The starting design is an antibody Fv that sits against a mostly helical stretch of its target, a universal stress protein from Betaproteobacteria. All structures here are predicted, and every binding outcome is computed from them rather than measured.

Target: MRKVLVPIDGSENALRALKYAIAQRDVCREPPHLVLVNVQAPIVSGAVKMFLAREQLDDFYGEEGEAALAPARDVAAASGLAMEHHILVGDPAETIAKMAREQACDLIVMGTRGLGTVTGVLLGSVATKVIHLSDRPVLLVK

Starting design: VH: EVQLVESGGGLMRPGGSLKLSCAASGFTSSLYAMSWVRQTPEKRLEWVAYIGRRGYRTYYADTEKGRFTISRDNAKNTLYLQLSSLKIEDTAMYYCVRTDILTLLLNYWGQGTSVTVSS VL: DIKMTQSPSSMYASLGERVTFTCKASQDINGFLSWFQQRPGKSPKTLIYRTSNLADGVPSRFSGSGSGQDYSLTISSLEYEDMGVYFCLQLFKRPFTFGGGTKLELK

Computed backbone of the complex, before any changes:
């Protein structure tokens, strides 16, 4: 089984990357297993974290992560490919690279840009950092 | 100003169904979670249901799970509670409550809509 | 479920008196406790969140304290408008639960 990690931030670029990963089933002997990952930026204020119970914090991250993943889950479900999804909290690039290693993913497929990327920028900061941090092949999709 | 106006309450027999509505105004609905809290005739307060700001995460009191459905339409600034398989113990004043997504602060309460279940 | 116990169920006090409400949780709730006031015929109103933080528009005569399982709400000098029922709520662990309330009446 070929495990392909696809970071999803709710952007169209992430969705195009997912569609590209799905299309690779036509050129592979085995269909890919999709690992969809949304990474939520942690609430960095220690004072705010002291006011939140663990369940409240999990609910906040879950609400935002599920909203970001929803279109990607629909696309993946329509493909019929095996799929799992994860909502993680941390620095996006570090968390993506770590997840790919821990899950023994064979490939990371991601967009060149994400949400909040300035028009005219060829490669977003998350993609740049993932290339530096990953010990797995990274396929960038425009 | 923030306003929350509940409607849809009434008198029902056990086993019946009702759909409560809460019209919200004076704030952007999609920035806040929403809750239903009820007050029984004995004046006890119970947190009945919660829905996240985008409508993906929902939580229910254990005794209402499977019988009640919370939903929201952010385009209409409206919160709903579908009550099904009503029991006599569901008799209460039902309040719509704006809920802070981080602190769960219950900072605005509606006037309530009354639900009475009797045979 | 975490049980919230408020006692007594009612109390009497005179204007200008210092009044203290208590709320006990069945387990440590790490300060995730709010206080509410319900005046006769009105919806509940939040007074205090996270043990000791006053909600907007709440007079400074209200204060909250406590830790672990034991929490208090204090009115430093009772005003006529403070009559009503006072509830606590734990926000530590689902399901979130209210206390049974303490009714405050004027002597």
């Amino acid at each position: 089984m070929r495990k392909v990690l696809v970071p999803i931030d709710g952007s169209e670029n992430a969705l195009r990357a997912l569609k590209y990963a799905i299309a690779q089933r036509d050129v592979c002997r085995e269909p890919p297993h999709l690992v969809l990952v949304n990474v939520q930026a942690p609430i960095v204020s220690g004072a705010v974290k002291m006011f939140l119970a663990r369940e409240q914090l999990d609910d906040f991250y879950g609400e935002e992560g599920e909203a970001a993943l929803a279109p990607a889950r629909d696309v993946a479900a329509a493909s019929g490919l095996a799929m799992e999804h994860h909502i993680l909290v941390g620095d996006p690039a570090e968390t993506i690279a770590k997840m790919a290693r821990e899950q023994a993913c064979d490939l990371i497929v991601m967009g060149t840009r994400g949400l909040g990327t300035v028009t005219g920028v060829l490669l977003g900061s998350v993609a740049t950092k993932v290339i530096h941090l990953s010990d797995r092949p990274v396929l960038l999709v425009k | 100003e923030v306003q929350l106006v509940e409607s849809g309450g009434g008198l029902m027999r056990p086993g019946g169904s009702l759909k409560l509505s809460c019209a919200a105004s004076g704030f952007t609905s999609s920035l806040y979670a929403m809750s239903w809290v009820r007050q029984t005739p004995e004046k006890r307060l119970e947190w009945v249901a919660y829905i996240g700001r985008r409508g993906y995460r929902t939580y229910y009191a254990d005794t209402e799970k499977g019988r009640f459905t919370i939903s929201r339409d952010n385009a209409k600034n409206t919160l709903y509670l579908q009550l099904s398989s009503l029991k006599i113990e569901d008799t209460a004043m039902y309040y719509c409550v704006r809920t802070d997504i981080l602190t769960l602060l219950l900072n605005y309460w509606g006037q309530g809509t009354s639900v009475t279940v009797s045979s | 479920d975490i049980k919230m116990t408020q006692s007594p169920s009612s109390m009497y006090a005179s204007l200008g008196e210092r009044v203290t409400f208590t709320c006990k949780a069945s387990q440590d709730i790490n300060g995730f406790l709010s206080w509410f006031q319900q005046r006769p015929g009105k919806s509940p109103k939040t007074l205090i969140y996270r043990t000791s933080n006053l909600a907007d528009g709440v007079p400074s005569r209200f204060s909250g304290s406590g830790s672990g399982q034991d929490y208090s709400l204090t009115i430093s000098s009772l005003e006529y408008e403070d009559m009503g029922v006072y509830f606590c709520l734990q926000l530590f662990k689902r399901p979130f639960t209210f206390g049974g309330g303490t009714k405050l009446e004027l002597k």

Binder residues carry the prefix H: (heavy chain) or L: (light chain), and target residues have no prefix. Numbering is sequential along each chain.

CDR-H2 faces an acidic patch. H:R53 and H:R54 form salt bridges with E64, H:R57 pairs with D59, and the loop backbone from H:R54 to H:R57 hydrogen-bonds to E63. H:Y59 also hydrogen-bonds to D59. In CDR-H3, H:I101 and H:L102 cover F60, while H:T103 and H:L104 meet Q56. The light chain rests on F51 through L:F32 and L:R50, and reaches E55 and D59 through L:R94. Each step applies several swaps to the parent, the best design so far.

## Step 1

With H:G52P + H:L102M + L:F32V + L:R50Q, predicted binding goes down sharply. In the parent, H:L102 lies against L52 and F60, L:F32 covers F51 to A53, and L:R50 hydrogen-bonds to the M50 backbone. The variant has no reliable pose, so its contacts are unknown. Proline may distort CDR-H2, and the smaller light-chain residues may leave F51 exposed.

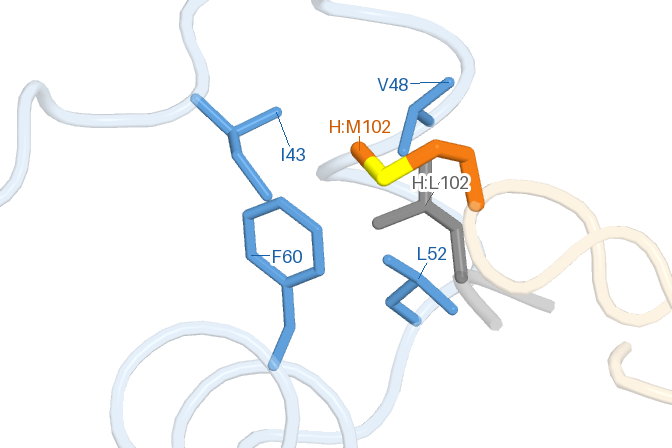
H:L102M beside L52 and F60, with the old side chain gray, the new one orange and target residues blue. The close-ups each come from a single predicted structure, whose polar contacts are dashed; only those that persist from model to model count as bonds in the text.

## Step 2

Incorporating H:Y56R + L:N53T + L:L91N + L:F96S is expected to reduce affinity greatly. The parent's H:Y56 lies along E66, A67 and A70, whereas the three light-chain residues only graze the target. The variant cannot be placed with confidence. Arginine may suit the alanine surface poorly, or the polar swaps may unsettle CDR-L3.

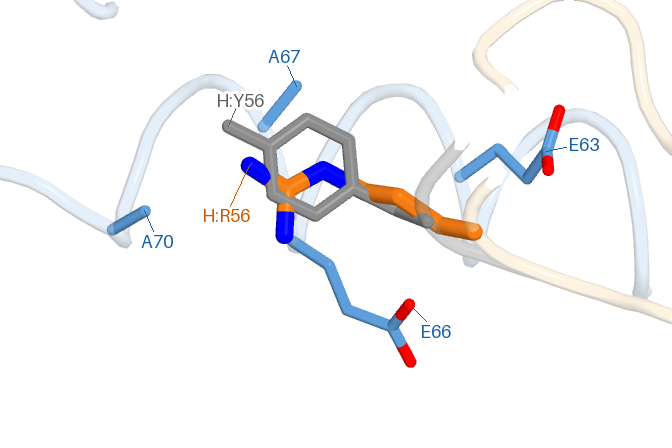
H:Y56R with E63, E66, A67 and A70.

## Step 3

H:Y56I + H:L104V + L:R50F + L:F92Y, compared with the parent, is predicted to weaken affinity substantially. Phenylalanine cannot reproduce the hydrogen bond from L:R50 to M50, and valine has less reach than H:L104, which touches Q56. Either could matter, but there is no dependable model of the new contacts.

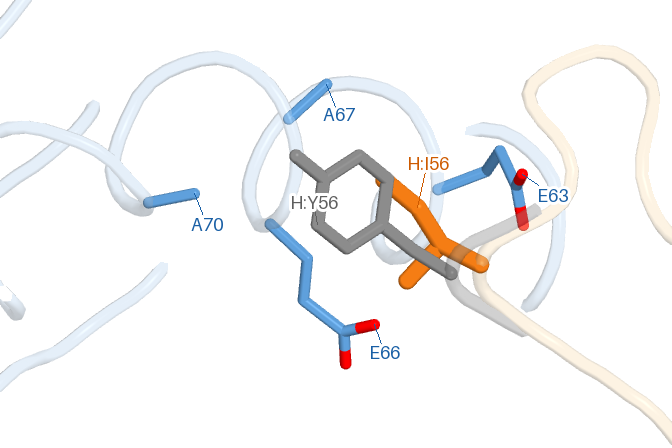
H:Y56I beside E63, E66, A67 and A70.

## Step 4

For H:Y56H + L:F32I + L:R50A + L:L91V, the computed consequence for complex formation is a loss. H:H56 keeps the tyrosine's contacts except A70. L:I32 retains A53 but gives up F51 and L52, and L:A50 loses the bond to M50. New hydrogen bonds to Q56 from H:Y50 and the H:I101 backbone apparently do not make up for the thinner coverage.

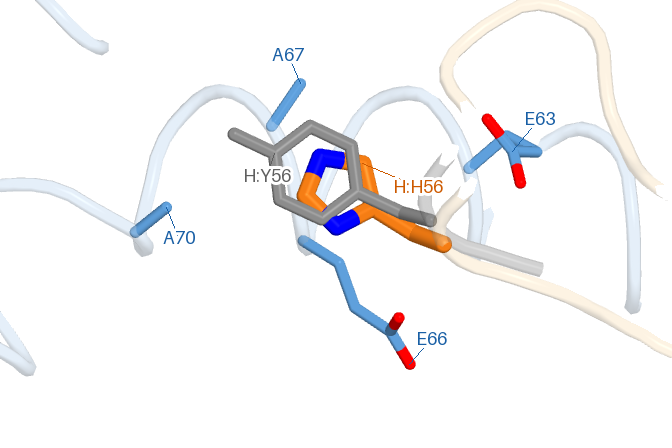
H:Y56H near E63, E66, A67 and A70.

## Step 5

With L:F32S + L:F92Y + L:R94K + L:F96I, modelled binding stays about where it was, and the parent is retained. L:S32 gives up the aromatic packing on F51 to A53, and H:I101 shifts from F60 to Q56. In return, L:Y92 settles against A53 and bonds to Q56 through its backbone, while L:K94 keeps the D59 salt bridge and adds one to E55. The gains and losses plausibly cancel.

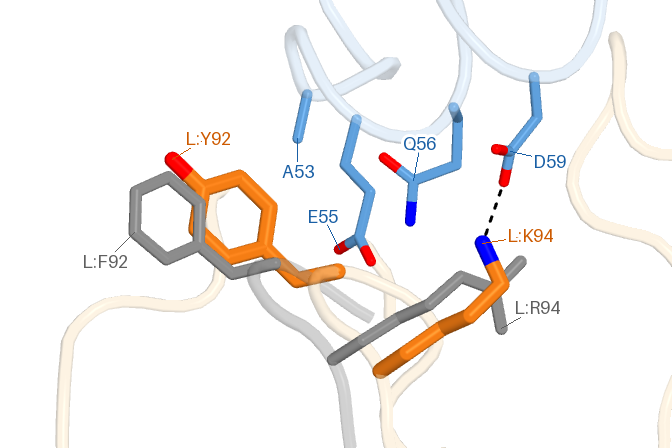
L:R94K + L:F92Y with A53, E55, Q56 and D59.

## Step 6

Incorporating H:G52Q + H:R57S + H:N107L + L:K93N is predicted to cut affinity severely. Of these positions, only H:R57 is well engaged in the parent, pairing with D59 and lying across G62 and E63. Serine offers neither its charge nor its surface, and glutamine adds bulk beside E63. With no trustworthy pose, the cause remains open.

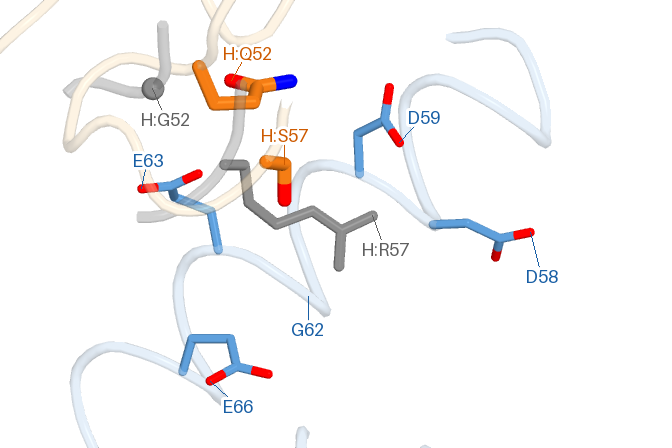
H:R57S + H:G52Q beside D59, G62, E63 and E66.

## Step 7

Relative to the parent, H:R53G + H:Y56H + H:R57L + L:F96S is predicted to bind far more weakly. The swaps remove arginines that pair with E64 and D59, and the variant's placement is uncertain. Stripping this much positive charge from a loop facing an acidic helix is a plausible cause.

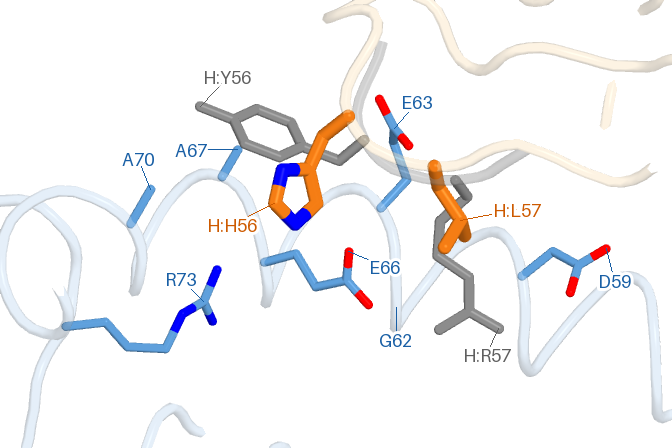
H:R57L + H:Y56H laid onto the parent's pose, near D59, E63, E66 and A67.

## Step 8

For H:G52L + H:Y56L + H:T58K + L:N30D, the predicted effect on complex formation is a gain, and this design becomes the parent. Where glycine only brushed E63, H:L52 packs against D59 and E63. H:L56 keeps its backbone bond and trades packing on A70 for E63. Nearby, the H:R53 backbone now bonds to E63 and H:R57 to the G62 backbone, while L:R94 gains a salt bridge with E55.

The leucines probably fill space along the helix, since even acidic side chains have nonpolar stems to pack against. H:K58 and L:D30 make no stable contact, although indirect contributions cannot be excluded.

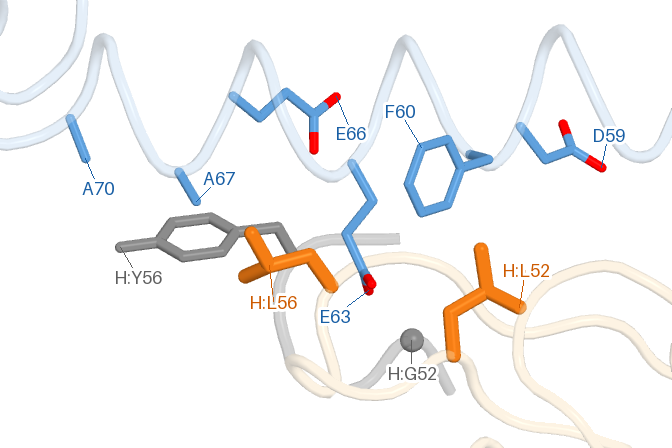
H:Y56L + H:G52L with D59, E63, E66 and A67.

## Step 9

With H:R53N + H:R57D + H:L102E + H:L104Y, computed binding falls steeply. In the new parent, H:R53 pairs with E64, H:R57 pairs with E66, and H:L102 rests on I43 and F60. No convincing pose emerges for the variant. Aspartate would face an acidic helix and glutamate a hydrophobic patch, both likely mismatches.

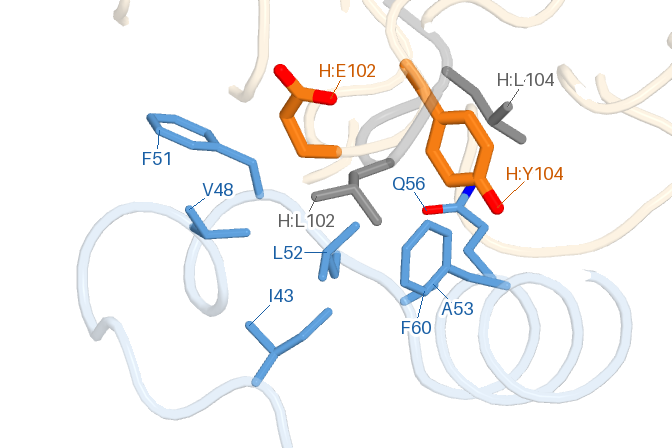
H:L102E + H:L104Y laid onto the parent's pose, near I43, L52, Q56 and F60.

## Step 10

Incorporating H:R53M + H:R57G + L:Y49T + L:R50T is expected to lower affinity drastically. The swaps remove side chains that form salt bridges to E64 and E66, and shorten L:Y49 and L:R50, which lie against F51. The new contacts cannot be assigned, but both ends of the interface may be weakened together.

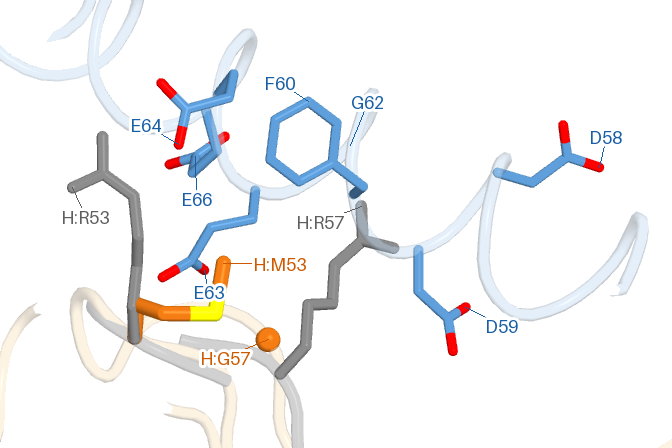
H:R57G + H:R53M beside G62, E63, E64 and E66.

## Step 11

H:R53Y + H:R54A + H:Y59G + H:L102I, compared with the parent, is predicted to reduce affinity greatly. The salt bridges to E64 give way to a neutral hydrogen bond from H:Y53. H:G59 loses D59, although H:Y50 picks up a bond to it, and H:I102 no longer packs against I43 and F60. The lost charge pairing and looser hydrophobic fit probably both count.

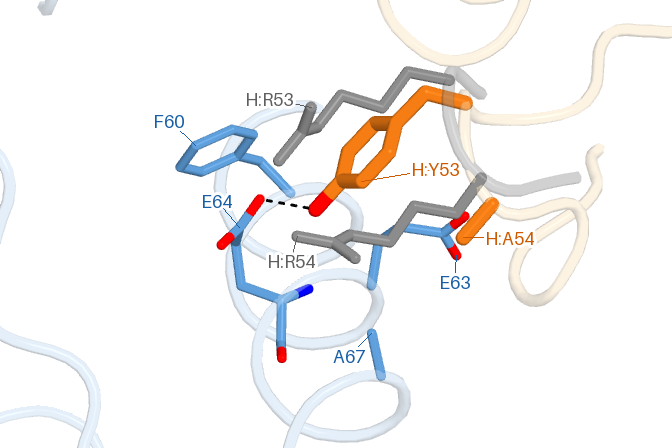
H:R54A + H:R53Y with F60, E63, E64 and A67.

## Step 12

For H:R53K + H:G55K + H:Y59R + L:R50L, the modelled consequence for binding is a large loss. The parent bonds to E63 through the H:G55 backbone, to D59 through H:Y59 and to M50 through L:R50, whereas the variant has no well-defined pose. Extra positive charge is apparently not enough, perhaps because the loop relies on glycine to turn around E63.

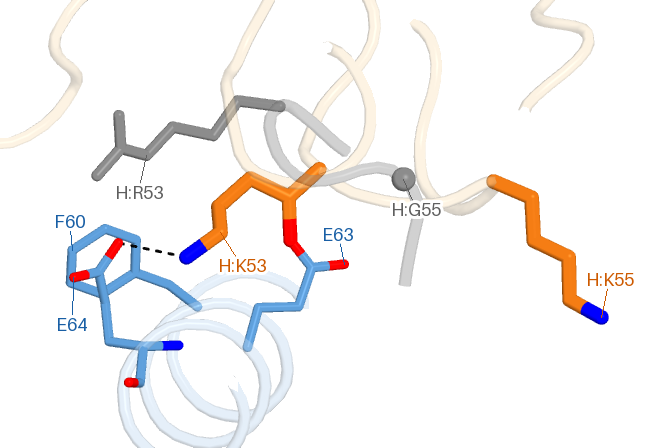
H:R53K + H:G55K near F60, E63 and E64.

## Step 13

With H:R53N + H:R54F + H:R57S + H:T103S, predicted binding goes down. H:N53 hydrogen-bonds to E64, H:F54 still touches E63 and A67, and H:S57 bonds to E63, but the loop's salt bridges are gone. H:S103 meets F51 much as threonine does. Neutral contacts seem to hold the site while only partly replacing the arginines.

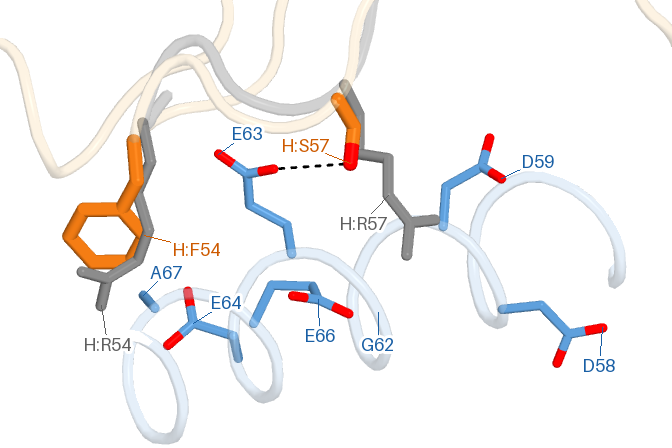
H:R54F + H:R57S beside E63, E64, E66 and A67.

## Step 14

Incorporating H:L52Y + H:R57K + H:L102V + L:N53P is predicted to reduce affinity sharply. H:Y52 adds contact with F60, but H:K57 loses the G62 hydrogen bond and the E66 salt bridge. The shorter H:V102 scarcely reaches I43 and F60, and L:P53 leaves F51. Even the chemically conservative swaps shed contacts, which suggests that side-chain shape and reach matter.

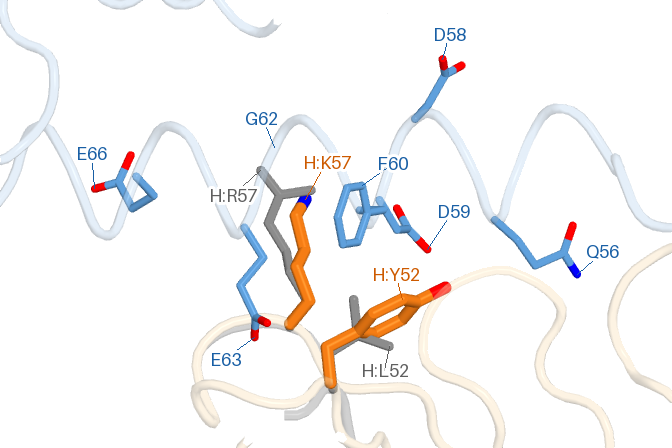
H:R57K + H:L52Y with D59, F60, G62, E63 and E66.

## Step 15

Against the parent, H:R53N + H:I101F + H:L102G + H:T103V is expected to bind more weakly. H:N53 keeps the backbone bond to E63 but loses the E64 salt bridge. H:G102 vacates I43 and F60, and H:V103 comes off F51. H:F101 finds new packing on L52, which may soften the loss.

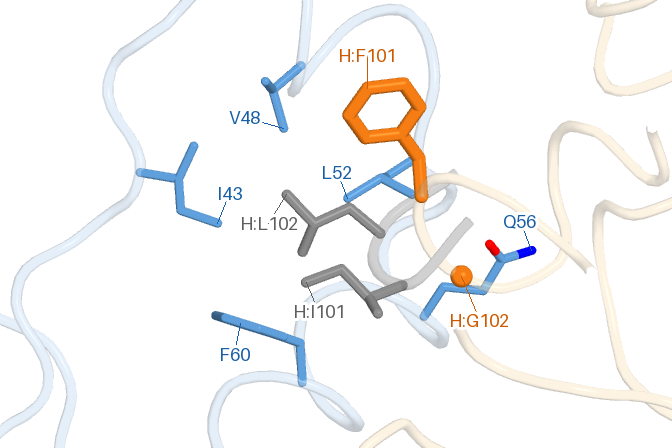
H:L102G + H:I101F near I43, L52, Q56 and F60.

## Step 16

For H:R57F + H:D100E + H:I101L + L:K93N, the computed effect on complex formation is a gain, and all four swaps pass into the parent. H:F57 gives up the arginine's bonds to G62 and E66 but lies across D59, G62 and E63, keeping its backbone bond. Because G62 has no side chain, it may offer a flat seat for the ring.

H:L101 packs against F60, which isoleucine only skimmed, and its backbone bonds to Q56. L:N93 hydrogen-bonds to the target's R54, which lysine may have repelled. H:E100 makes no steady contact, while H:Y50 gains a bond to Q56, H:L104 gains A53 and L:F32 loses F51. No single swap can be given the credit.

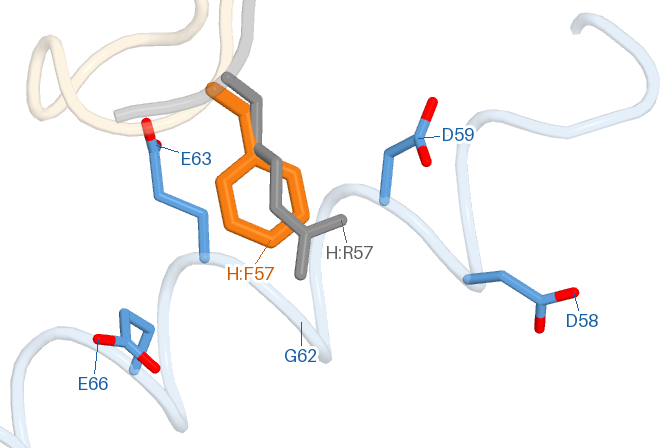
H:R57F beside D59, G62, E63 and E66.

## Step 17

With H:R53H + H:R54N + H:F57N + H:L101S, modelled binding drops a long way. The swaps remove the arginines that pair with E64 and put small polar groups where the parent packs against G62 and F60. The resulting pose is too uncertain to read, but the combined loss of charge and packing is a reasonable explanation.

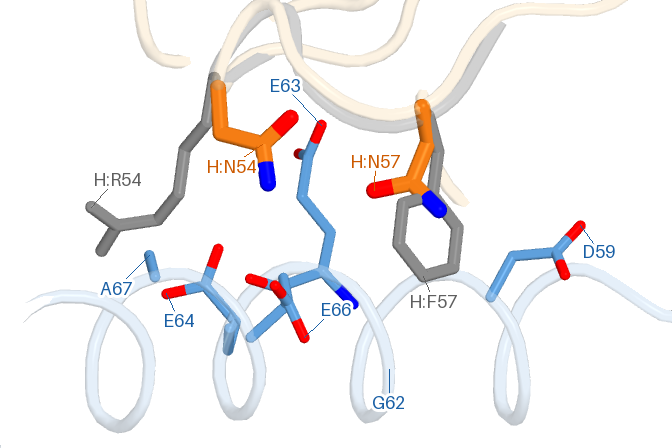
H:F57N + H:R54N laid onto the parent's pose, near D59, G62, E63 and E64.

## The final design and what the target favors

The best design is that of step 16, which carries H:G52L + H:Y56L + H:R57F + H:T58K + H:D100E + H:I101L + L:N30D + L:K93N. Its predicted binding is far better than that of the start, and its interface is modelled with moderate confidence.

Final design: VH: EVQLVESGGGLMRPGGSLKLSCAASGFTSSLYAMSWVRQTPEKRLEWVAYILRRGLFKYYADTEKGRFTISRDNAKNTLYLQLSSLKIEDTAMYYCVRTELLTLLLNYWGQGTSVTVSS VL: DIKMTQSPSSMYASLGERVTFTCKASQDIDGFLSWFQQRPGKSPKTLIYRTSNLADGVPSRFSGSGSGQDYSLTISSLEYEDMGVYFCLQLFNRPFTFGGGTKLELK

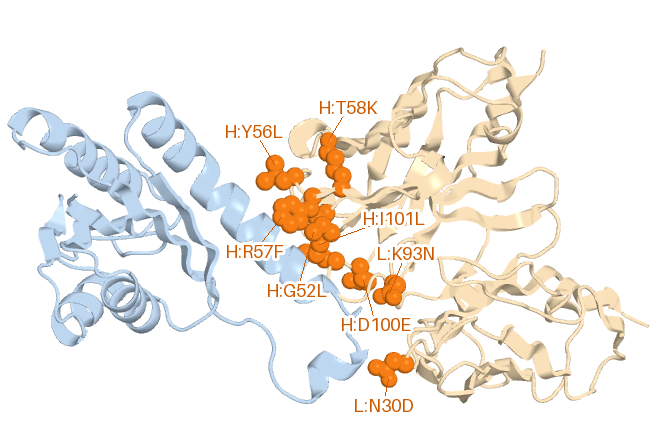
The final complex, with the target pale blue, the binder pale orange and side chains that differ from the start as orange spheres.

The predictions favor a CDR-H2 whose backbone wraps E63, with H:R53 and H:R54 pairing with E64, glycine kept at H:55, and H:Y59 bonding to D59. Around this polar core they favor nonpolar packing, with leucine at H:52 and H:56. Position H:57 appears to need a large side chain lying along the helix, as arginine or phenylalanine does, and need not be charged.

In CDR-H3, the preferred design covers F60 with leucines at H:101 and H:102, and Q56 is met by H:L104, H:Y50 and the H:L101 backbone. On the light chain it uses L:R50 at M50 and F51, a neutral polar L:N93 at the target's R54, and a basic residue at L:94 for E55 and D59. L:F32 seems more replaceable when other contacts compensate.

Every step that replaces H:R53, H:R54, H:L102 or L:R50 lowers predicted binding, although the swaps always come in groups and each position's role is an inference. The predictions argue against removing the E64 salt bridges, shortening or charging the side chains over F60, placing small residues at H:57, and adding positive charge without regard to the shape of the loop.